Biochemist: The target is the nicotinamide-nucleotide amidohydrolase PncC from Alphaproteobacteria.

Target sequence: MLPDTFLARMPDALMRLRTAGRRIVTAESCTGGLLAASLTHAAGSSDVVAGGFVTYSNSMKHHTLGVSLNLLERHGAVSREVAAAMAQGALAHAPDANMAVSITGIAGPGGAVPDKPVGLVWFGTACGGQVDTVSHVFAGTRTEIRAQAVRIALSLLLDHADRLNAG

Starting minibinder sequence: SPSMFDILFVGLPPAARASFLKFLVSKAKRVAKRGNKAKLRSMLAYLEKNRGDYDKKDVEELMRKVREAL

Computed backbone of the complex, before any changes:
Amino acid sequence: MLPDTFLARMPDALMRLRTAGRRIVTAESCTGGLLAASLTHAAGSSDVVAGGFVTYSNSMKHHTLGVSLNLLERHGAVSREVAAAMAQGALAHAPDANMAVSITGIAGPGGAVPDKPVGLVWFGTACGGQVDTVSHVFAGTRTEIRAQAVRIALSLLLDHADRLNAG
Amino acid sequence: SPSMFDILFVGLPPAARASFLKFLVSKAKRVAKRGNKAKLRSMLAYLEKNRGDYDKKDVEELMRKVREAL
């Protein structure tokens, strides 16, 4: 779970996103809705958060977000390609959003495969026709990996907001 | 108003600190490449205030690199 001290900062995060004109949609897998829950913790979040998708299974990623079965088979759910497709799909299915962020990863304790350790999380963002991806490998328990992923997803949203607010 | 780093890293448990320092190293490189000096200054201010949360050698090296990019 995210600590109360972090959740108390959500009004500040929402203010930055609101000032930048961001209307956010989320696409979460390993975090199970924790990002959306964190963002909506603060009163007044409805001006910024359009909604979110929790697509835990590959079938849900495919049917809900339009992630191709080919990408899922070739690259696995925890991949640059699937993170990008999840963000694009979320944005395409959220007409009142102008930015999407996606999270797909291996929170553990199991689930590692060759070249994909526990703690590997891919993130995607989609905004204005641009799609970006990044990955990190987080240390810690399942709970700690999921919380770190939420913080990093929020950093991606705030980076976009800061670029627009600067000018 | 708090910086994005103050927002993101408040209440960071000890187990996550090494991972987040690695994240900050990667971010500093990208921010420096883009020439965003305001974000580098914001990052440095956060690190100066919170250096005690991190491994001394690692945080001092990161701060040195951020200062060089300014």
């Amino acid at each position: 779970m995210l600590p109360d001290t972090f959740l108390a900062r959500m009004p500040d995060a929402l203010m930055r996103l609101r000032t930048a004109g961001r209307r956010i949609v989320t696409a979460e897998s390993c975090t199970g809705g924790l990002l959306a829950a964190s963002l909506t913790h603060a009163a007044g979040s409805s001006d910024v958060v359009a909604g979110g998708f929790v697509t835990y299974s590959n079938s849900m990623k495919h049917h809900t977000l339009g992630v191709s079965l080919n990408l899922l088979e070739r690259h696995g759910a925890v991949s640059r390609e699937v993170a990008a497709a999840m963000a694009q799909g979320a944005l395409a299915h959220a007409p009142d959003a102008n930015m999407a962020v996606s999270i797909t990863g291996i929170a553990g304790p199991g689930g590692a495969v060759p070249d994909k350790p526990v703690g590997l999380v891919w993130f995607g963002t989609a905004c204005g026709g641009q799609v970006d991806t990044v990955s990190h490998v987080f240390a810690g328990t399942r709970t700690e990996i999921r919380a770190q992923a939420v913080r990093i997803a929020l950093s991606l949203l705030l980076d976009h907001a800061d670029r627009l607010n600067a000018g | 108003s708090p910086s994005m780093f103050d927002i993101l890293f408040v209440g960071l448990p000890p187990a996550a600190r090494a991972s987040f320092l690695k994240f900050l190293v990667s971010k500093a490189k990208r921010v420096a490449k883009r020439g965003n000096k305001a974000k580098l200054r914001s990052m440095l201010a956060y690190l100066e205030k919170n250096r005690g949360d991190y491994d001394k050698k690692d945080v001092e090296e990161l701060m040195r690199k951020v200062r060089e990019a300014l």

Structural biologist: Every structure and effect on binding here is a model's prediction, presumably a reasonable guess but not a measurement.

Biochemist: What does D6T+F23H, in the binder's first and second helices, do?

Structural biologist: It gives a far poorer predicted binder than the start. Binder F23 originally rests against target H136 and I152, while binder D6 only grazes target R9. The mutant cannot be placed reliably on the target. A polar histidine may suit the greasy I152 less well, but the two substitutions come together, so neither can take the blame alone.

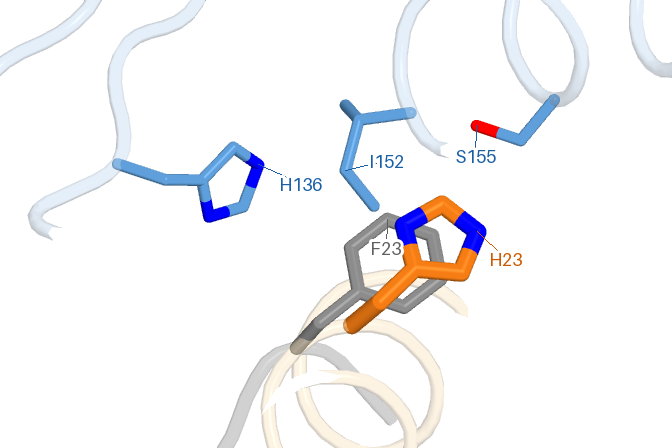
F23H overlaid on the earlier pose, with the old side chain gray, the new one orange and target H136, I152 and S155 blue. The close-ups each come from a single predicted structure, whose polar contacts are dashed; the description keeps to bonds found in a majority of the models.

Biochemist: What about V10A, in the loop after the binder's first helix?

Structural biologist: This mutant is a better predicted binder and becomes the best design so far. Valine lies against target T5, F6 and R9. Alanine gives up those contacts but keeps the backbone hydrogen bond to target R151. Perhaps a smaller, unbranched side chain lets the loop settle more comfortably.

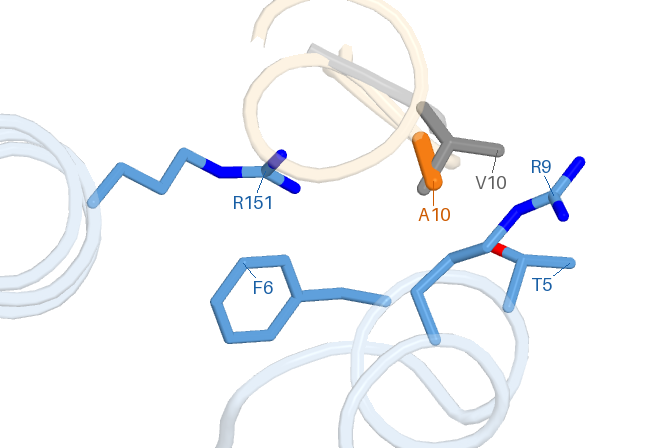
V10A with target T5, F6, R9 and R151.

Biochemist: With that kept, how does A16E in the second helix fare?

Structural biologist: It is about as good a predicted binder, and is not carried forward. Alanine touches target Q148, and the longer glutamate also reaches target E144. Binder G11 gains a backbone hydrogen bond to target T5. The added contact may be offset by bringing two negative charges together.

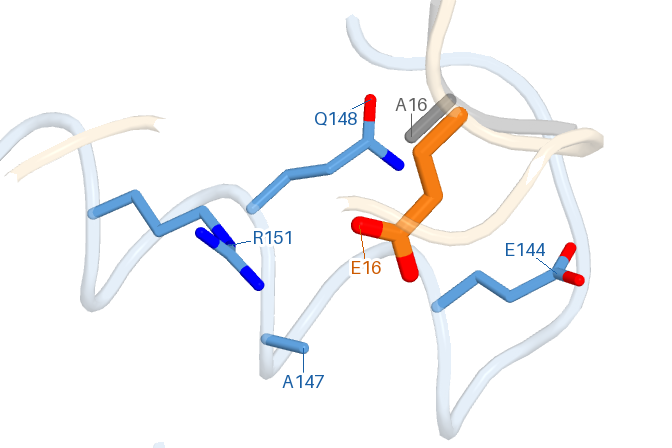
A16E with target E144, A147, Q148 and R151.

Biochemist: And F20Y, a turn further along?

Structural biologist: That makes a much poorer predicted binder. The phenylalanine nestles among target Q148, R151 and I152, whereas the tyrosine mutant has no dependable docking position. Tyrosine adds only a hydroxyl, so I infer that this spot lacks either the room or a hydrogen-bonding partner for it.

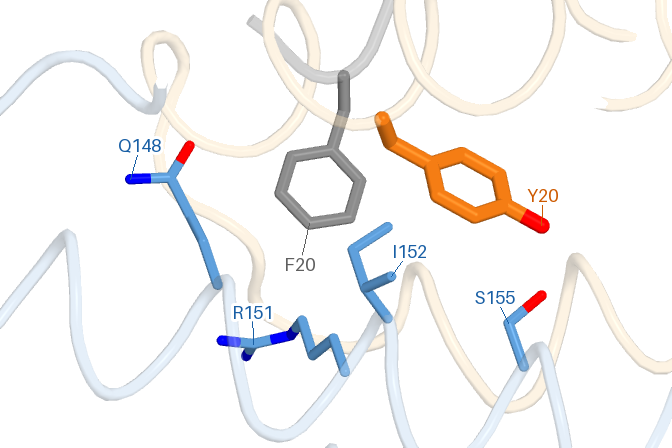
F20Y among target Q148, R151, I152 and S155.

Biochemist: What happens with A15S, early in the same helix?

Structural biologist: The mutant is a comparable predicted binder, so A15 stays. Alanine just brushes target E144, and serine forms a hydrogen bond to it. At the edge of an interface, such a bond may do little more than replace one with water.

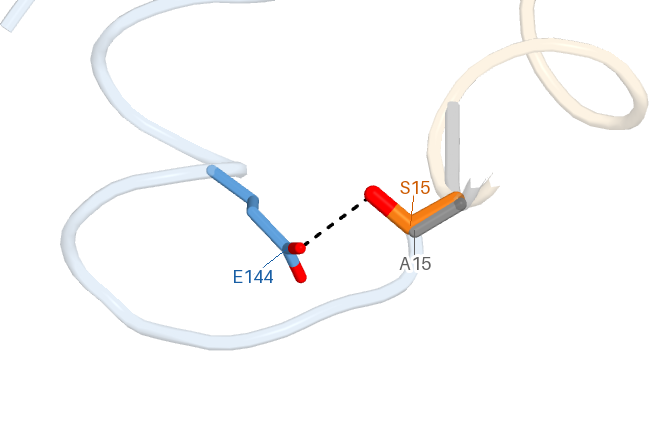
A15S beside target E144.

Biochemist: How about A16E+K27F, both in the second helix?

Structural biologist: Together they make a far better predicted binder, and both join V10A in the best design so far. Binder E16 again touches target E144 and Q148, despite the like charge of E144. At binder position 27, a salt bridge to target D159 gives way to a ring lying against that residue. Binder M4 now reaches target D159, binder I7 reaches target L158, and binder S19 gains a backbone hydrogen bond with target H136, although binder F20 loses touch with target Q148.

Since A16E alone changes little, K27F seems to make the difference, by itself or in concert with E16. A rigid ring may seat the helix better than a flexible lysine does.

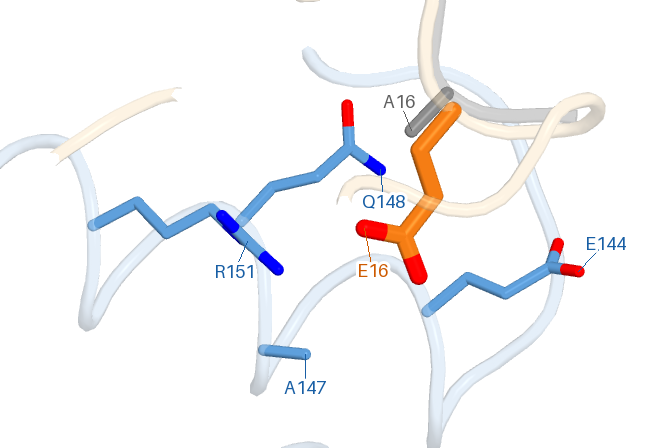
A16E from A16E+K27F, with target E144, A147, Q148 and R151.

Biochemist: What does L8Q do in the first helix?

Structural biologist: A far poorer predicted binder results. Leucine sits against target L154 and S155, with its backbone hydrogen-bonded to target R151. With glutamine, no trustworthy complex emerges. The backbone could still offer that bond, so the likely trouble is a polar amide on a largely nonpolar patch.

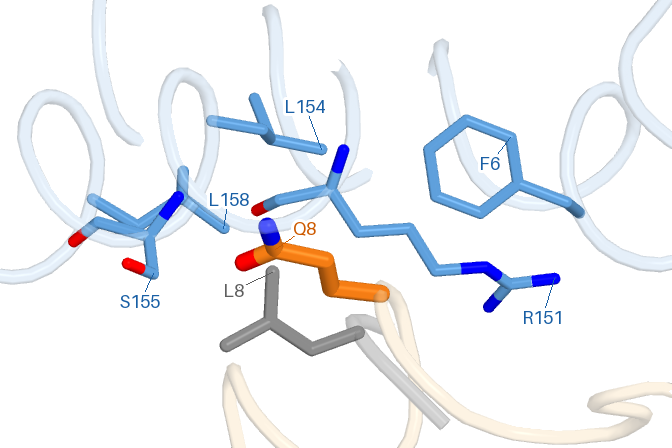
L8Q overlaid on the earlier pose, with target F6, R151, L154, S155 and L158.

Biochemist: And D6R, in that helix too?

Structural biologist: This is also a much poorer predicted binder, and its placement is uncertain. The aspartate's faint contact with target R9 hardly explains so large an effect. Arginine might repel R9 or disturb the binder's own helix. This sensitivity is another reason not to pin the D6T+F23H result on histidine.

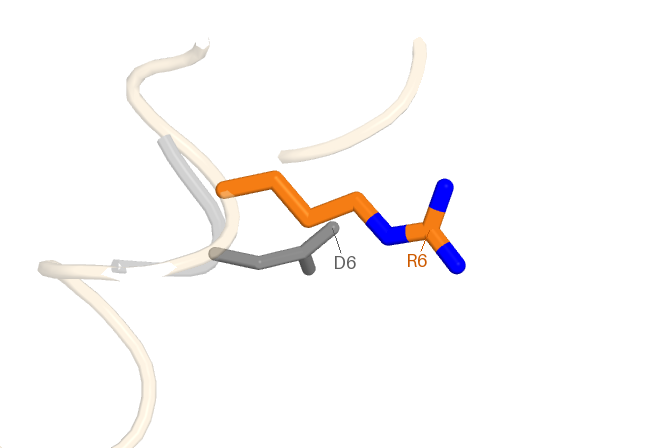
D6R overlaid on the earlier pose, with no target residue near enough to draw.

Biochemist: What about P13Y, in the loop leading into the second helix?

Structural biologist: The mutant is a far poorer predicted binder. Proline only skims target R151, while tyrosine leans on target P3. Binder E16 trades its contact with target E144 for a salt bridge to R151, and binder F20 regains target Q148. However, binder S19 loses its bond with target H136, and binder R30 leaves target V134. Proline's rigidity may hold the loop in a shape that matters more than the new contacts.

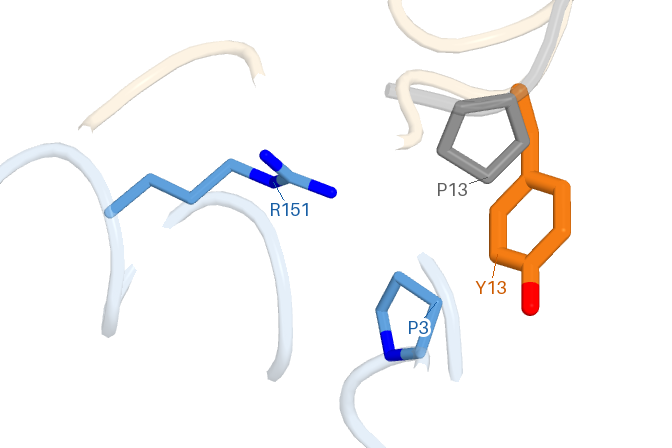
P13Y with target P3 and R151.

Biochemist: How does S42T in the third helix compare?

Structural biologist: As a predicted binder it is essentially unchanged, and S42 is retained. Neither side chain makes lasting contact with the target, so the extra methyl group probably has little to affect.

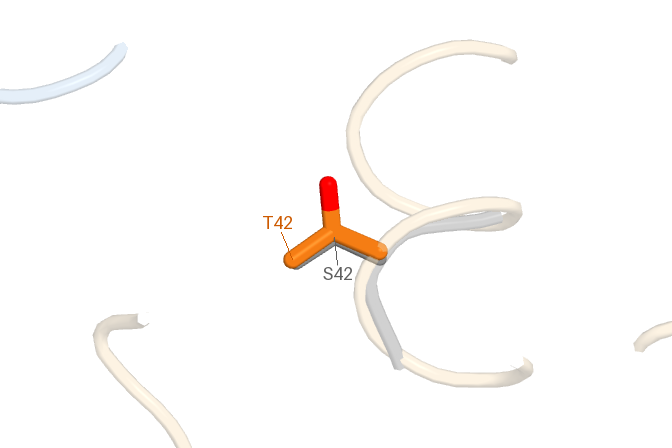
S42T, with no target residue near enough to draw.

Biochemist: And F9A, at the end of the first helix?

Structural biologist: It yields a better predicted binder and is added to the best design so far. Both side chains only graze target R151, so the local contacts don't explain it. Elsewhere, binder I7 gains target R16 and binder F23 gains target S155, while binder S19, F20 and R30 lose their links to target H136, I152 and V134, respectively. Removing the bulky ring may let the helices shift into a better fit.

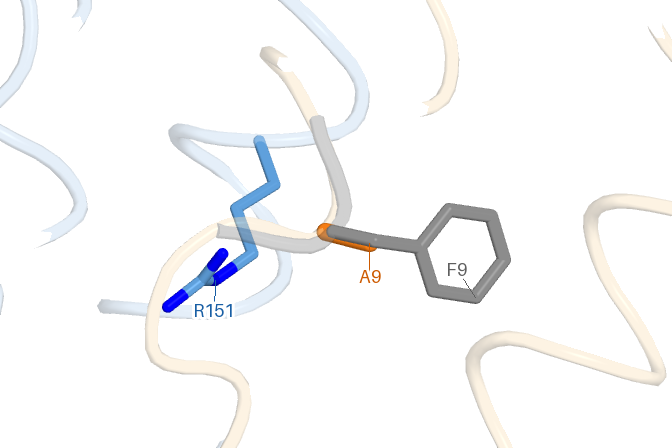
F9A beside target R151.

Biochemist: What comes of S3W, near the binder's amino terminus?

Structural biologist: That is a poorer predicted binder. For all its size, tryptophan merely brushes target R16, as serine does. Binder K39 gains contact with target D162, but binder I7 comes away from target R16 and L158. The large ring may nudge the first helix out of position.

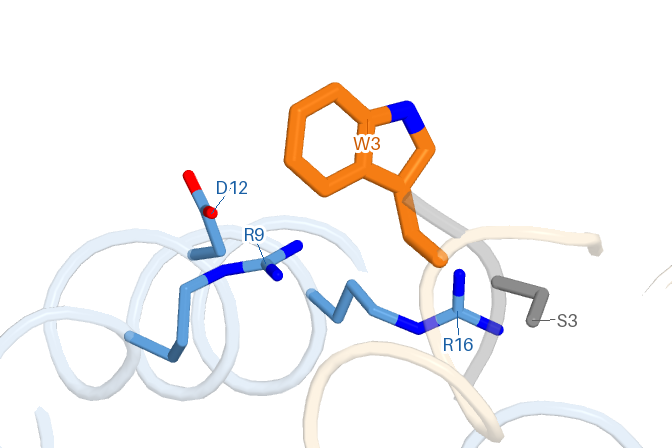
S3W with target R9, D12 and R16.

Biochemist: What does E16R do in the second helix?

Structural biologist: It produces a much poorer predicted binder. Glutamate lies against target E144 and Q148, and the arginine mutant finds no convincing bound arrangement. One might expect arginine to pair with E144, but target R151 is also close. Since alanine and glutamate are both tolerated, I suspect excess length or repulsion from R151.

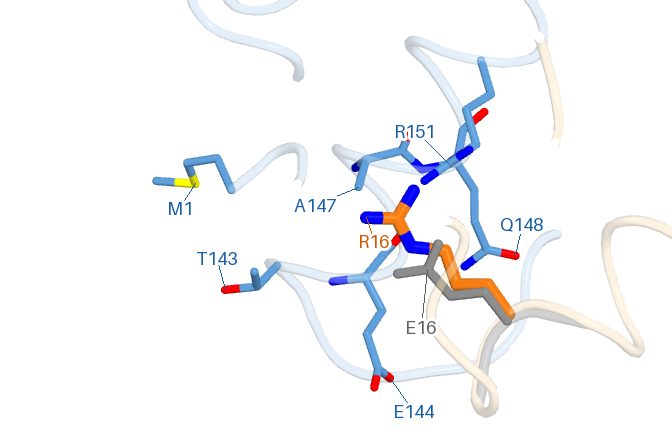
E16R overlaid on the earlier pose, with target residues including E144, A147, Q148 and R151.

Biochemist: And I7D, in the first helix?

Structural biologist: Here too we get a far poorer predicted binder. Isoleucine spans target R9, D12, A13, R16 and L158, whereas the mutant cannot be docked with any certainty. Despite the nearby arginines, aspartate probably sacrifices nonpolar packing and buries a negative charge beside target D12.

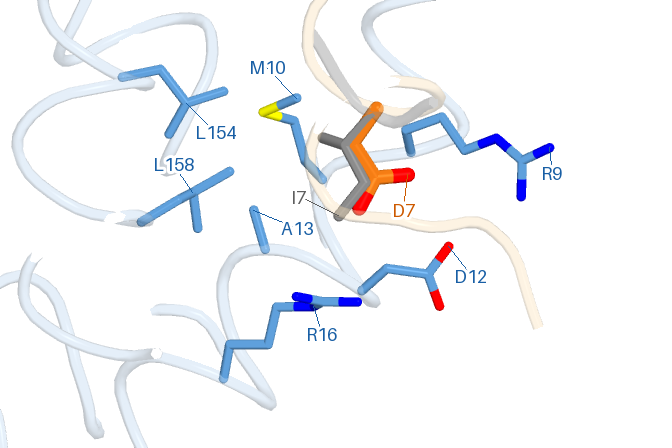
I7D overlaid on the earlier pose, with target residues including R9, D12, A13, R16 and L158.

Biochemist: How does the loop substitution A10G turn out?

Structural biologist: It is an equally good predicted binder, more or less, so alanine stays. Glycine keeps the backbone hydrogen bond to target R151. Binder G11 loses its own bond to R151 as binder E16 gains a salt bridge there, and binder P2 parts from target R9. This fits the idea that position 10 works mainly through its backbone.

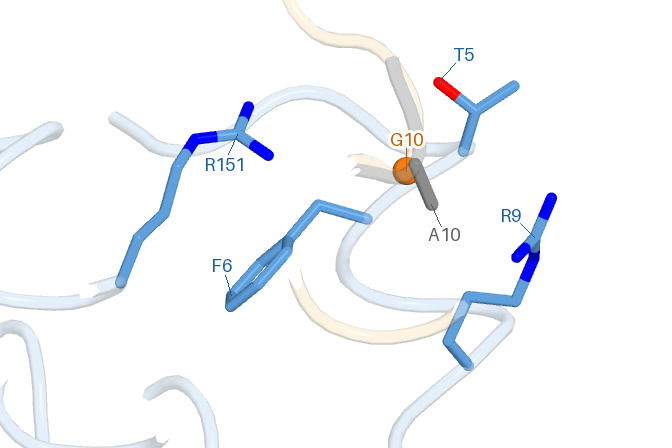
A10G with target T5, F6, R9 and R151.

Biochemist: What about A15K+R34Y, at opposite ends of the second helix?

Structural biologist: The pair makes a poorer predicted binder. Lysine lies against target E144 and forms a salt bridge, where alanine hardly reaches. Binder R34 has a salt bridge to target D159 and touches the like-charged target R163, but tyrosine holds on to neither. Binder F23 also loses target H136. Losing the arginine's contacts may outweigh the new bridge, though neither substitution is seen alone.

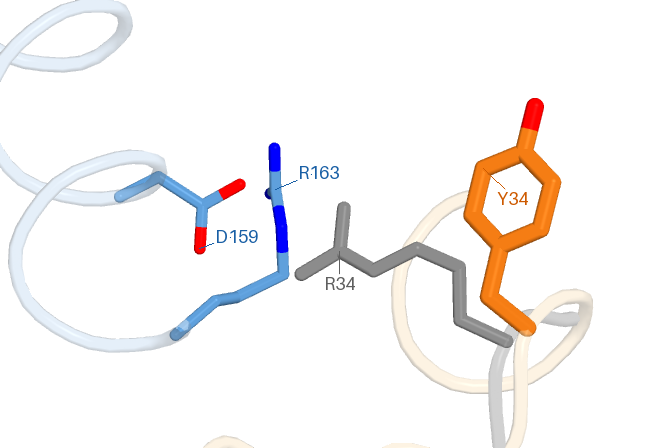
R34Y with target D159 and R163.

Biochemist: And S19N, within that helix?

Structural biologist: This one is a similar predicted binder and is not kept. Serine hydrogen-bonds to target Q148 and the backbone of target A139. Asparagine keeps the A139 bond and rests against target F138, A139 and Q148. Binder A10 picks up target R9, while binder G11 loses its bond to target R151. The gains and losses seem to cancel.

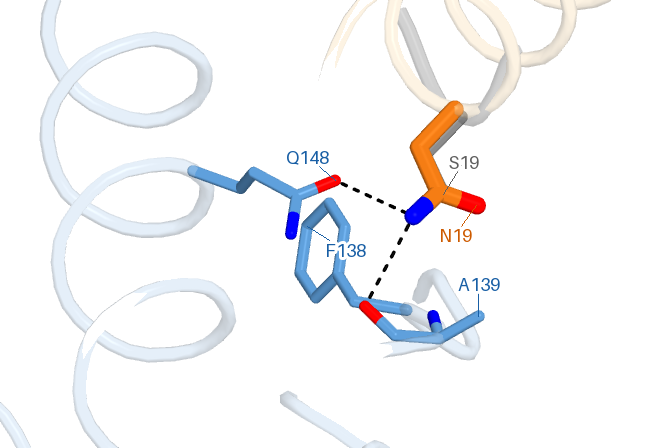
S19N with target F138, A139 and Q148.

Biochemist: Which design is best overall?

Structural biologist: The one carrying F9A+V10A+A16E+K27F. It is a far better predicted binder than the start, with a confidently modelled interface.

Final sequence: SPSMFDILAAGLPPAERASFLKFLVSFAKRVAKRGNKAKLRSMLAYLEKNRGDYDKKDVEELMRKVREAL

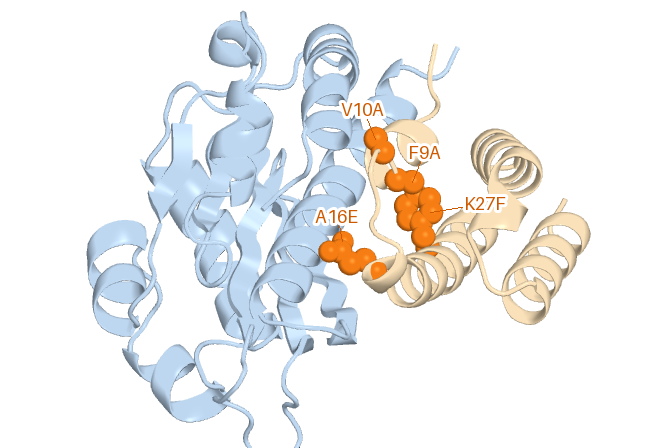
The whole final complex, with the target pale blue, the binder pale orange and side chains that differ from the start as orange spheres.

Biochemist: So what does this target want from a binder?

Structural biologist: The predictions favor nonpolar side chains at binder positions 7 and 8, against the target helices bearing A13, L154 and L158. In the second helix they favor phenylalanine at 27, alongside E16, and phenylalanine over tyrosine at 20, although F20 loses its steady target contacts in the final design. Binder F23 covers target H136, I152 and S155, and binder R34 and K39 pair with the target's acidic D159 and D162 patch, but their individual contributions are not isolated.

Small residues are preferred at binder positions 9 and 10, where the neighboring backbone hydrogen-bonds to target R151. Serine or asparagine serves at binder position 19, bonding to the backbone of target A139. The predictions argue against polar replacements for binder I7 and L8, arginine at 6 or 16, tryptophan at 3 and tyrosine in place of P13. Extra contacts at the rim do not by themselves make a better predicted binder.